# Side-chain changes in a minibinder against a response regulatory domain

The target is a response regulatory domain-containing protein from Gammaproteobacteria.

Target sequence: MKLLIVEDGQYKSERVVEYIETTFDSFEISIACSYSTGVKFIVEERPEIVILDMSLPTFDEVNGQGGGDKRMYGGLDIARQIQRRKINSSFLFLTQHESFTENPKLGKRSDIDRMAKETYAELYLGYIYYEHNGFKWKDELKDILSSYA

Starting binder: MDYKERLNAAESIMELIYAFEDSAIDLEEEGFPSAILIRFYNFAEKLVRAGADLETMKEKMIEFVEEVKKEEQ

Predicted starting complex, target first:
């Protein structure tokens, strides 16, 4: 089963990959480090599951440079592309952002989760808050991915 | 059809890239090759890395869309 992680943070992506690989043996994991590379992979490879960070550079960065503007809602933008293209990829958010200061209507995880459920229905798998030193994101991710194992 | 209006209306590079994406999606829905979005992202990335300003990017993106449309004729 193909699983794509769209994440620009190397440490976070390595931890997420390590957890999934040690917990499950059923996923073929790929990593995209930008919005545009993520969309390209989704269009070309049609992964069954996509794990989305919220804030993403538009293009891959080279030495922290050249990625273009960072999209505060890059994960939501990818979700929009999946839906518009009628691609049967399920997705979840795994992000450190609990609020977005430039959009007060989306100020909480629960508000974003409710909007995503309403907009994307069965494609949307959930919203997980990630903390480097925490383990709750591991339990939540395991609960979601167990139905695909 | 209205890609010129959409691209010219953008007030930031981020808005312009969104408008460029929407132009690619419209072309794909009209029957252009399924890889067209990838070509659009590659072109936009080239412009951003070159440090092009907003107005230069608009001009180049309009020319790019026109060139892509001619390829189907």
């Amino acid at each position: 089963m193909k699983l794509l992680i769209v994440e620009d943070g190397q440490y976070k992506s390595e931890r997420v990959v390590e957890y999934i690989e040690t917990t499950f043996d059923s996923f073929e994991i790929s990593i995209a480090c930008s919005y545009s590379t993520g969309v390209k992979f989704i269009v070309e490879e049609r992964p069954e599951i996509v794990i989305l960070d919220m804030s993403l550079p538009t293009f891959d960065e080279v030495n922290g440079q050249g990625g273009g503007d960072k999209r505060m809602y890059g994960g939501l933008d990818i979700a929009r592309q999946i839906q518009r293209r009628k691609i049967n990829s399920s997705f979840l958010f795994l992000t450190q952002h609990e609020s977005f200061t430039e959009n007060p209507k989306l100020g909480k995880r629960s508000d974003i989760d409710r909007m995503a459920k309403e907009t994307y229905a069965e494609l949307y798998l959930g919203y997980i808050y990630y903390e480097h030193n925490g383990f709750k994101w591991k339990d939540e991710l395991k609960d979601i991915l167990s139905s695909y194992a | 059809m209205d890609y010129k209006e959409r691209l010219n209306a953008a007030e930031s590079i981020m808005e312009l890239i969104y408008a460029f994406e929407d132009s690619a999606i419209d072309l794909e829905e009209e029957g252009f090759p399924s890889a067209i979005l990838i070509r659009f992202y590659n072109f936009a990335e080239k412009l951003v890395r070159a440090g092009a300003d907003l107005e230069t990017m608009k001009e180049k993106m309009i020319e790019f869309v026109e060139e892509v449309k001619k390829e189907e004729q």

All structures and binding outcomes here are computational estimates, and none has been measured.

## The helices facing target Phe59, Arg84 and Arg85

The first candidate changes the binder by Ile17→Phe and Leu37→Ile. Ile17, in helix 2, rests on target Phe59, and Leu37, in helix 3, lies against target Arg85. After these changes, the predicted affinity is higher, so this becomes the parent, the design on which further changes are made.

Phe17 stays on target Phe59, while Ile37 keeps target Arg85 and also reaches Val43. An aromatic pairing or a snugger aliphatic fit could explain the gain, but the two cannot be separated.

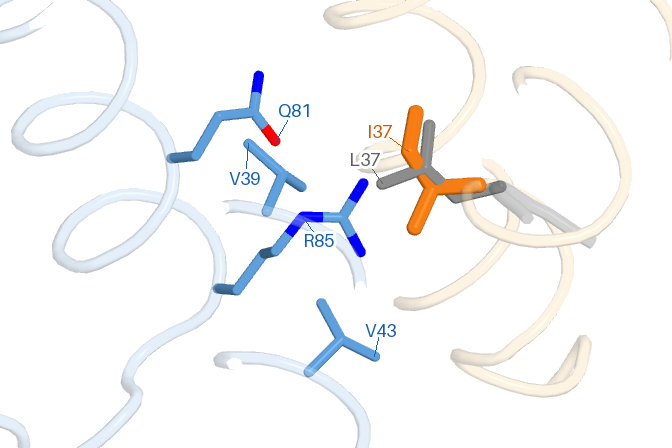
Leu37→Ile beside target Val39, Val43, Gln81 and Arg85, with the old side chain gray, the new one orange and target residues blue. Dashes in these pictures mark polar contacts in a single prediction; the discussion ignores those that don't recur across predictions.

Next come Ile25→Thr and Arg49→Asn. Ile25 lies across target Arg84 and Arg85, and Arg49 hydrogen-bonds to the target backbone at Asp60 and Gly66. This variant is expected to bind more weakly than the parent and is dropped.

Thr25 still meets target Arg84 and hydrogen-bonds to Arg85, but Asn49 has no lasting contact. Asparagine is probably too short to reach the target loop, and threonine offers less nonpolar surface than isoleucine.

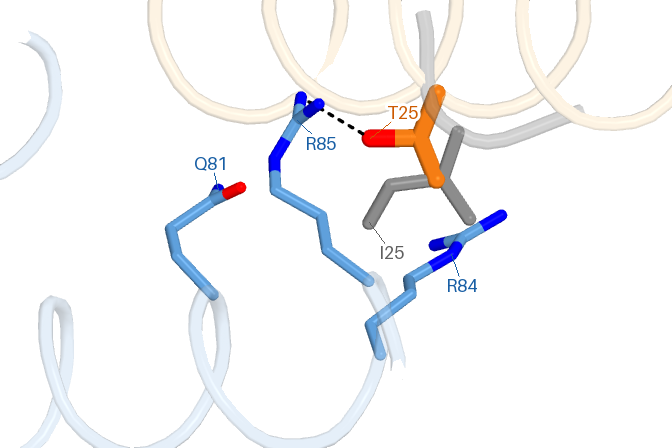
Ile25→Thr with target Gln81, Arg84 and Arg85.

Ser34→Leu and Ile37→Asp both fall in helix 3. Ser34 only grazes target Val43, Arg46 and Arg85, while Ile37 sits against Val43 and Arg85. With both changes, the modelled complex is much less stable, and the parent stays.

Both new residues contact target Arg85, Asp37 through a salt bridge. However, position 37 loses target Val43, and binder Glu28 loses its own bridge to Arg85. One ion pair merely replaces another, plausibly at the cost of putting a carboxylate beside a hydrophobic patch.

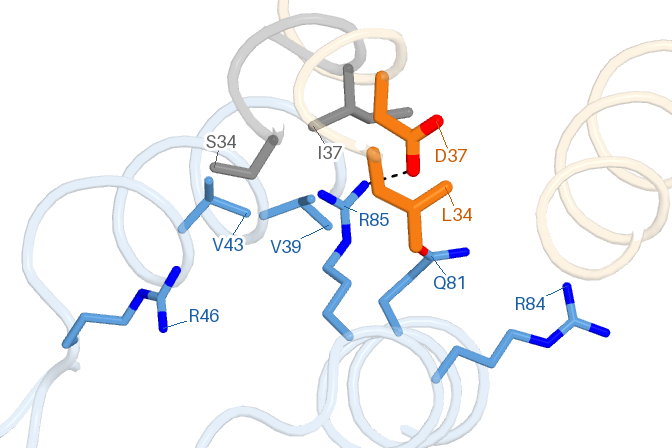
Ile37→Asp and Ser34→Leu among target Val39, Val43, Arg46, Gln81, Arg84 and Arg85.

## Around target Tyr35 and Lys40

Glu28→Arg comes paired with Tyr41→Ile. Glu28 forms that bridge to target Arg85, while Tyr41 hydrogen-bonds to target Tyr35 and leans on Tyr35, Ser36 and Phe59. The computed affinity afterwards is about the same, and neither change is kept.

Arg28 finds no steady partner, Ile41 settles against target Ser36, Val39 and Lys40, and the backbone of binder Ser34 gains a hydrogen bond to target Arg85. Either the lost polar contacts matter little or the new contacts make up for them.

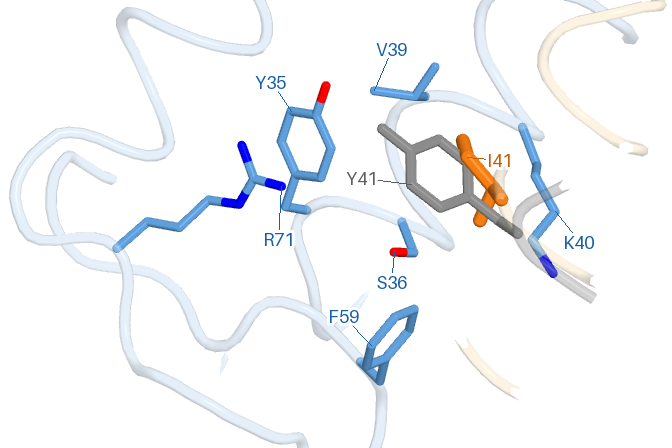
Tyr41→Ile with target Tyr35, Ser36, Val39, Lys40, Phe59 and Arg71.

Now take Met14→Lys with Glu21→Ile. Met14 touches target Asp69 and Arg71. Glu21 rests on target Tyr35, hydrogen-bonds to it and forms a salt bridge with Arg71. The variant is predicted to bind far more weakly than the parent.

It cannot be placed reliably on the target, so there are no new contacts to read. Isoleucine cannot make glutamate's polar interactions, and lysine would bring positive charge near target Arg71, so either could be responsible.

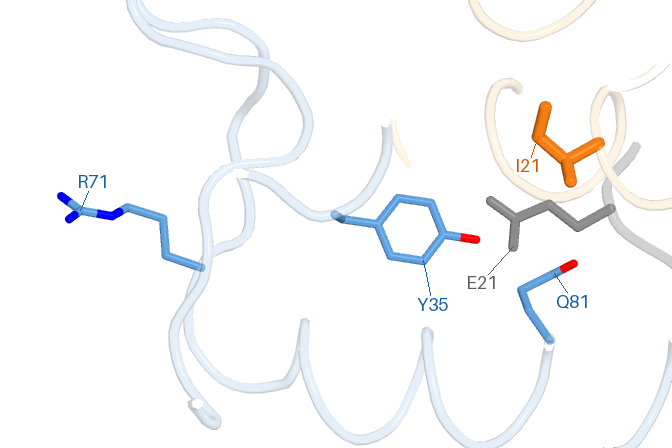
Glu21→Ile with target Tyr35, Arg71 and Gln81.

Another candidate combines Glu21→Gln and Asp22→Leu. Glu21 again starts out engaging target Tyr35 and Arg71, and Asp22 pairs with target Arg80 and Arg84. If the binder takes both, the complex is expected to be much less stable.

No trustworthy binding mode emerges. Glutamine keeps roughly the shape of glutamate, but together the changes remove two negative charges opposite an arginine-rich surface, which is the likely problem.

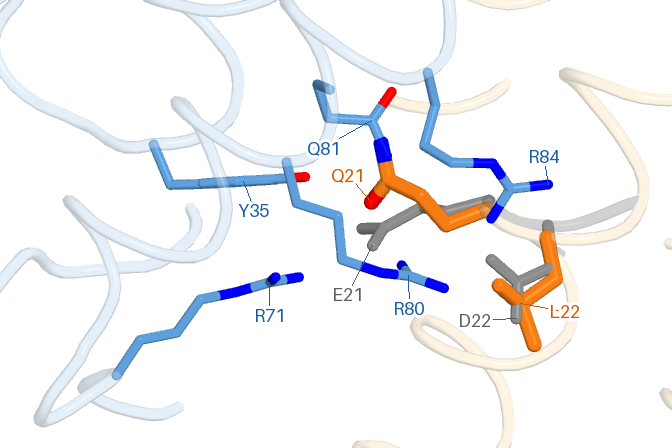
Glu21→Gln and Asp22→Leu laid onto the parent's pose, with target Tyr35, Arg71, Arg80, Gln81 and Arg84.

On helix 3, Ile38→Leu accompanies Glu45→Tyr. Ile38 fits against target Lys40, Val43 and Glu44, and Glu45 lies along target Phe59. After this pair, predicted affinity falls sharply.

The binder's placement is uncertain, so contacts cannot explain the drop. Leucine branches differently from isoleucine and tyrosine is bulkier than glutamate, which might spoil how the helix seats.

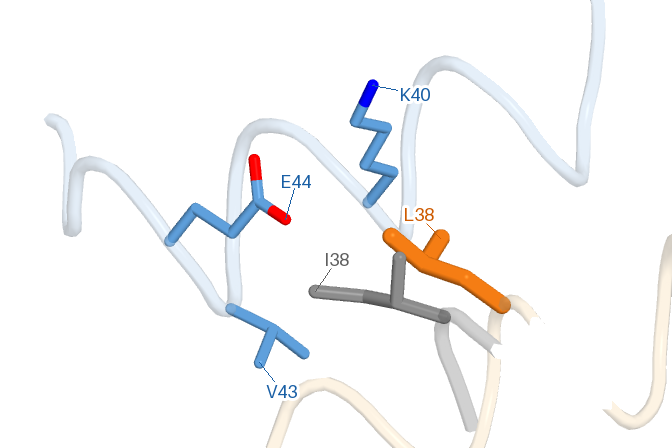
Ile38→Leu with target Lys40, Val43 and Glu44.

Ala44→Arg is a single change at a binder residue that only brushes target Phe59. This candidate is predicted to show weaker binding than the parent, which is retained.

The binder adopts a different pose, with Arg44 forming a salt bridge to target Asp77 but also sitting near the like-charged Arg71. The shift suggests that a long cation is hard to accommodate here, even with an acid in reach.

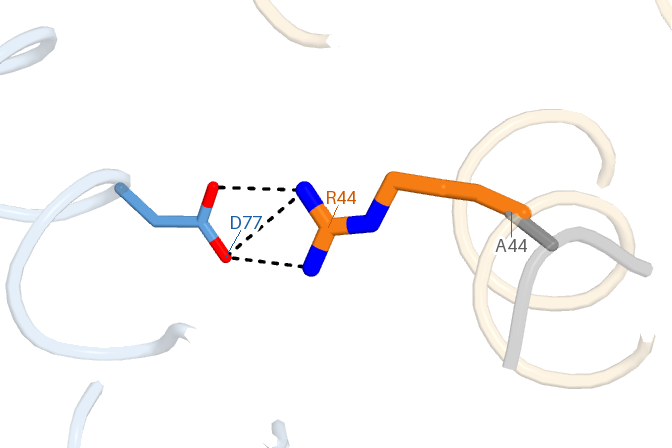
Ala44→Arg with target Asp77, the parent binder laid onto the new pose.

## The target's arginine cluster and the edges of the interface

Glu21→Arg and Asp22→Phe replace the acids that engage target Tyr35 and Arg71, and Arg80 and Arg84, respectively. With these in place, the complex is predicted to be far less stable, so the parent stands.

There is no dependable pose to inspect. Putting a positive charge where two acids faced arginines probably turns attraction into repulsion. Every candidate that replaces Glu21 fares badly, although each carries a second change.

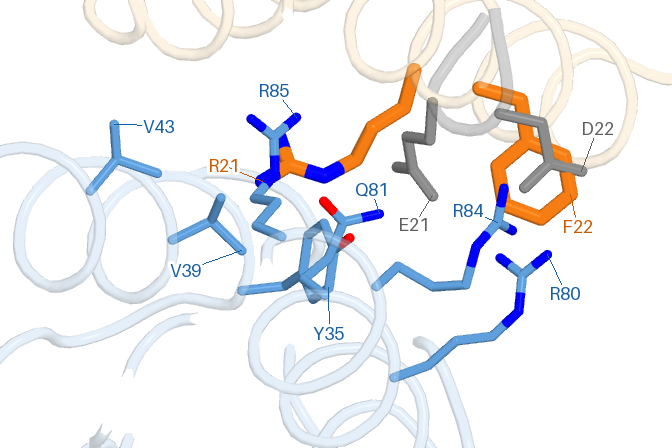
Glu21→Arg and Asp22→Phe laid onto the parent's pose, near target Tyr35, Arg80, Gln81, Arg84 and Arg85.

Ile25→Phe alters only the binder residue lying over target Arg84 and Arg85. After this change, the computed affinity is much higher, and the candidate becomes the parent.

Phe25 covers the same arginines. Elsewhere, binder Phe17 gains target Thr58, binder Tyr41 gains target Val39, and binder Glu21 hydrogen-bonds to target Gln81, though binder Arg49 lets go of target Gly66. A broad ring likely suits arginines through packing and cation–π attraction, consistent with the poorer showing of the candidate carrying the smaller threonine.

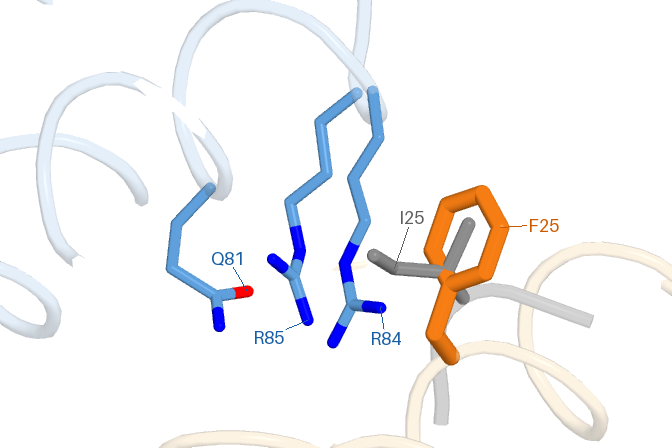
Ile25→Phe with target Gln81, Arg84 and Arg85.

Glu72→Leu sits in binder helix 4, where the glutamate has no persistent target contact. Binding is expected to be on par with the parent, and the change is not carried forward. Leu72 makes no steady contact either, so the position is probably too remote to matter.

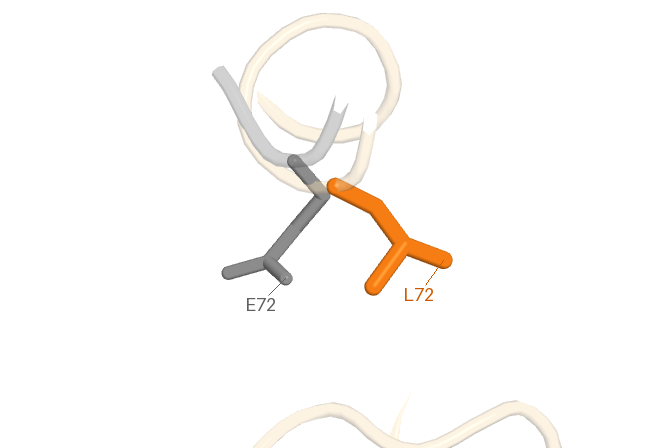
Glu72→Leu, with no target residue near enough to draw.

Ile13→Phe and Phe43→Leu also replace binder residues that lack a steady hold on the target. Assuming the binder acquires both, the modelled complex is much less stable.

Phe13 just grazes target Asp69, Leu43 stays out of contact, and binder Phe17 loses target Thr58. That hardly explains so large a drop. An effect on the binder's own helix packing is possible.

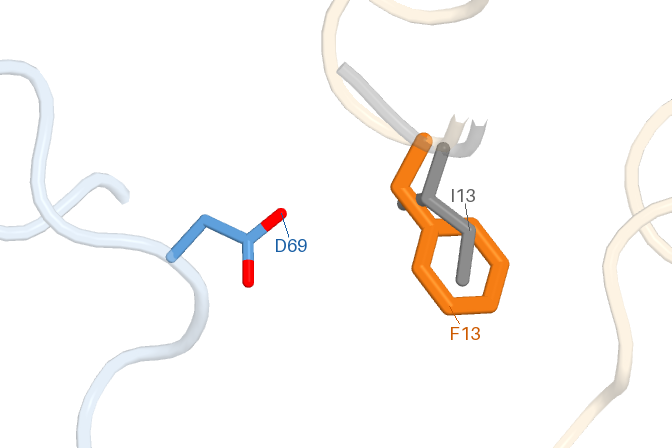
Ile13→Phe near target Asp69.

In Ala35→Lys with Arg49→Ala, the original alanine skims target Val43, while the arginine hydrogen-bonds to the backbone of target Asp60 and rests on Val62. Predicted affinity is lower after the pair, and the parent is kept.

Lys35 makes only glancing contact with target Val43 and Glu44, and Ala49 no longer holds the loop. This echoes the Asn49 candidate and suggests that arginine's reach is useful, though neither candidate isolates it.

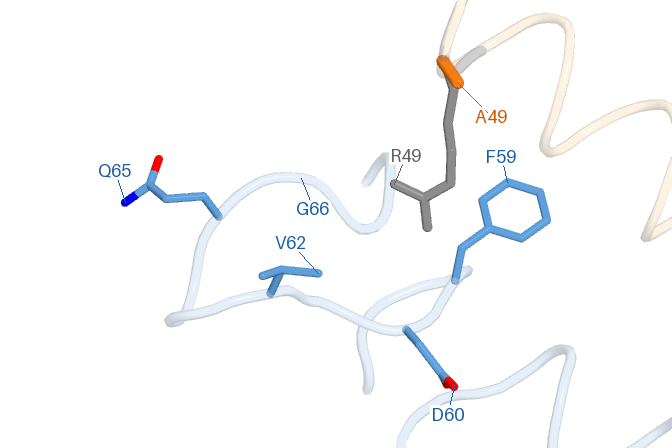
Arg49→Ala with target Phe59, Asp60, Val62, Gln65 and Gly66.

Ala35→Pro changes that same alanine at the fringe of target Val43, this time alone. The variant is expected to bind more weakly than the parent.

Pro35 touches Val43 just as lightly, but binder Phe17 loses target Thr58 and binder Glu21 loses its hydrogen bond to target Gln81. Proline constrains the backbone and may nudge helix 3, with effects felt across the interface.

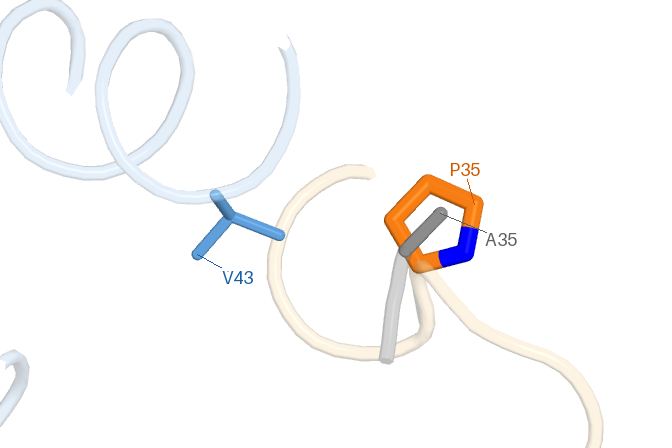
Ala35→Pro beside target Val43.

Ile13→Phe now appears by itself, again replacing an isoleucine with no regular target partner. With this change, the complex is computed to be about as stable as before, and the parent stays.

Phe13 brushes target Asp69, and the bond from binder Glu21 to target Gln81 disappears at little apparent cost. The large loss with the earlier pair therefore points to Phe43→Leu, alone or in combination with Phe13.

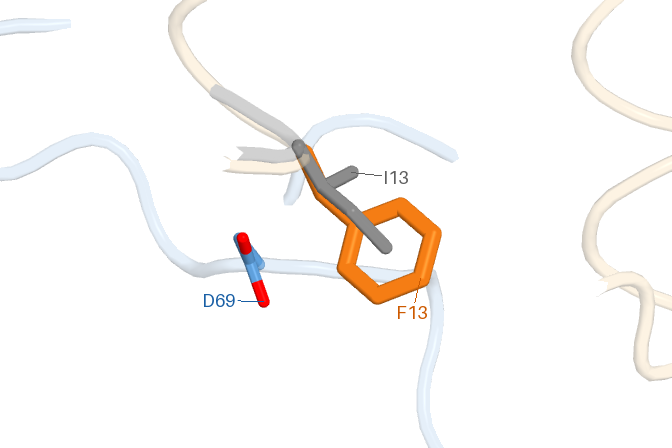
Ile13→Phe shown with target Asp69.

## Along the target loop from Thr58 to Arg71 and the neighboring helices

Ile38→Gln and Glu45→Phe replace residues that lie against target Lys40 and Glu44, and against target Phe59, respectively. After these changes, predicted affinity is far lower.

No reliable pose is found. Both candidates at these positions remove Ile38 and put a ring at 45, so lost isoleucine packing and aromatic crowding are equally plausible causes.

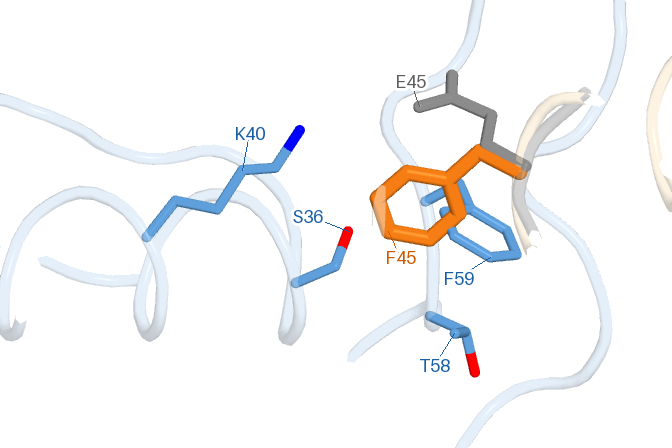
Glu45→Phe laid onto the parent's pose, with target Ser36, Lys40, Thr58 and Phe59.

Tyr18→Asp is combined with Val48→His. Tyr18 touches and hydrogen-bonds to target Asp77, and Val48 sits on target Phe59. This variant is predicted to bind more strongly than the parent and takes its place.

Asp18 forms a salt bridge with target Arg71, which binder Glu21 gives up. His48 keeps target Phe59 and adds a hydrogen bond to the Gly66 backbone. Binder Phe17 picks up target Tyr35 as binder Tyr41 loses it, and new hydrogen bonds join the binder's Met14 backbone to target Asp69 and binder Ser34 to target Arg46. Better charge matching, a firmer grip on the loop, or both could account for the gain.

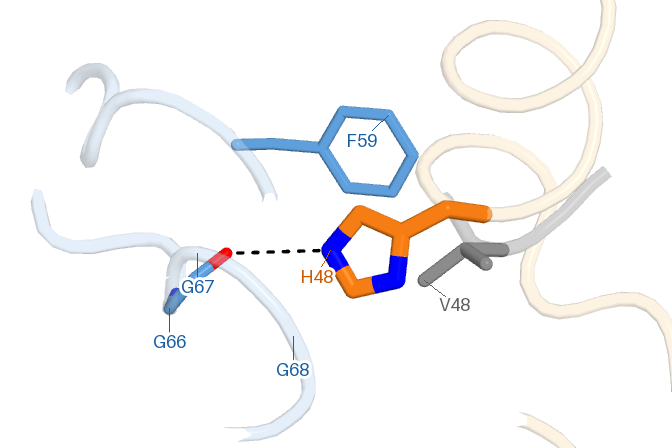
Val48→His with target Phe59, Gly66, Gly67 and Gly68.

Asp22→Ser and Asn42→Tyr replace the acid bridging target Arg80 and Arg84 and the amide hydrogen-bonded to target Lys40. If the binder acquires both, the complex is expected to be less stable, so neither is kept.

Ser22 and Tyr42 both lack steady partners. Binder Glu29 gains a salt bridge to target Arg84, but binder Phe25 trades target Arg85 for Gln81, and binder Ile37 leaves target Val43. The new contacts apparently do not repay the losses.

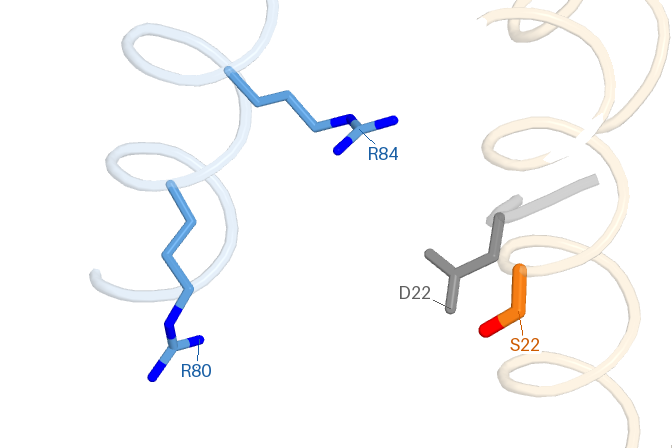
Asp22→Ser with target Arg80 and Arg84.

## The whole interface

The best design carries Ile17→Phe, Tyr18→Asp, Ile25→Phe, Leu37→Ile and Val48→His, and its predicted binding is much stronger than that of the starting binder.

Final binder: MDYKERLNAAESIMELFDAFEDSAFDLEEEGFPSAIIIRFYNFAEKLHRAGADLETMKEKMIEFVEEVKKEEQ

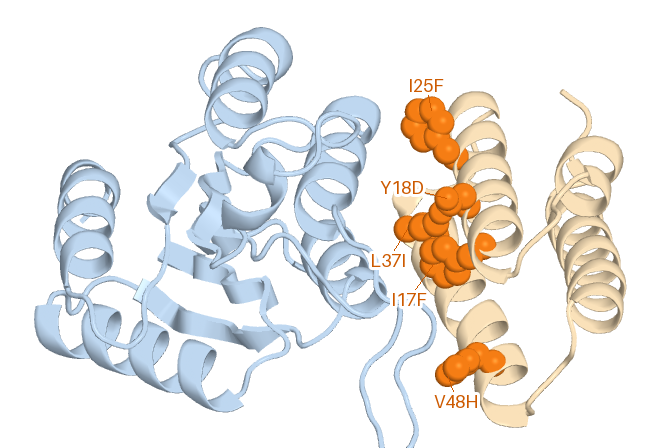
The final complex, with the target pale blue, the binder pale orange and side chains that differ from the start as orange spheres.

On binder helix 2, the predictions favor acids flanked by aromatic rings. Asp18 and Asp22 pair with target Arg71, Arg80 and Arg84, while Glu21 hydrogen-bonds to target Tyr35 and Gln81. Phe17 covers target Tyr35, Thr58 and Phe59. Phe25, lying over target Arg84 and Arg85, provides the only gain traceable to a single change.

On binder helix 3, they favor isoleucines at 37 and 38 against target Lys40, Val43 and Glu44, and side chains that can hydrogen-bond to the target's loop backbone at 48 and 49, here histidine and arginine. Binder Asn42 supplies a hydrogen bond to target Lys40, and position 41 appears to tolerate tyrosine or isoleucine.

The predictions disfavor removing the binder's acids at 21 and 22, shortening Arg49, placing an acid at 37, or replacing Ile38 while putting a ring at 45, although all that evidence comes from paired changes. They also argue against proline at 35 and arginine at 44, and for keeping binder Phe43, which seems to matter even without a steady contact with the target.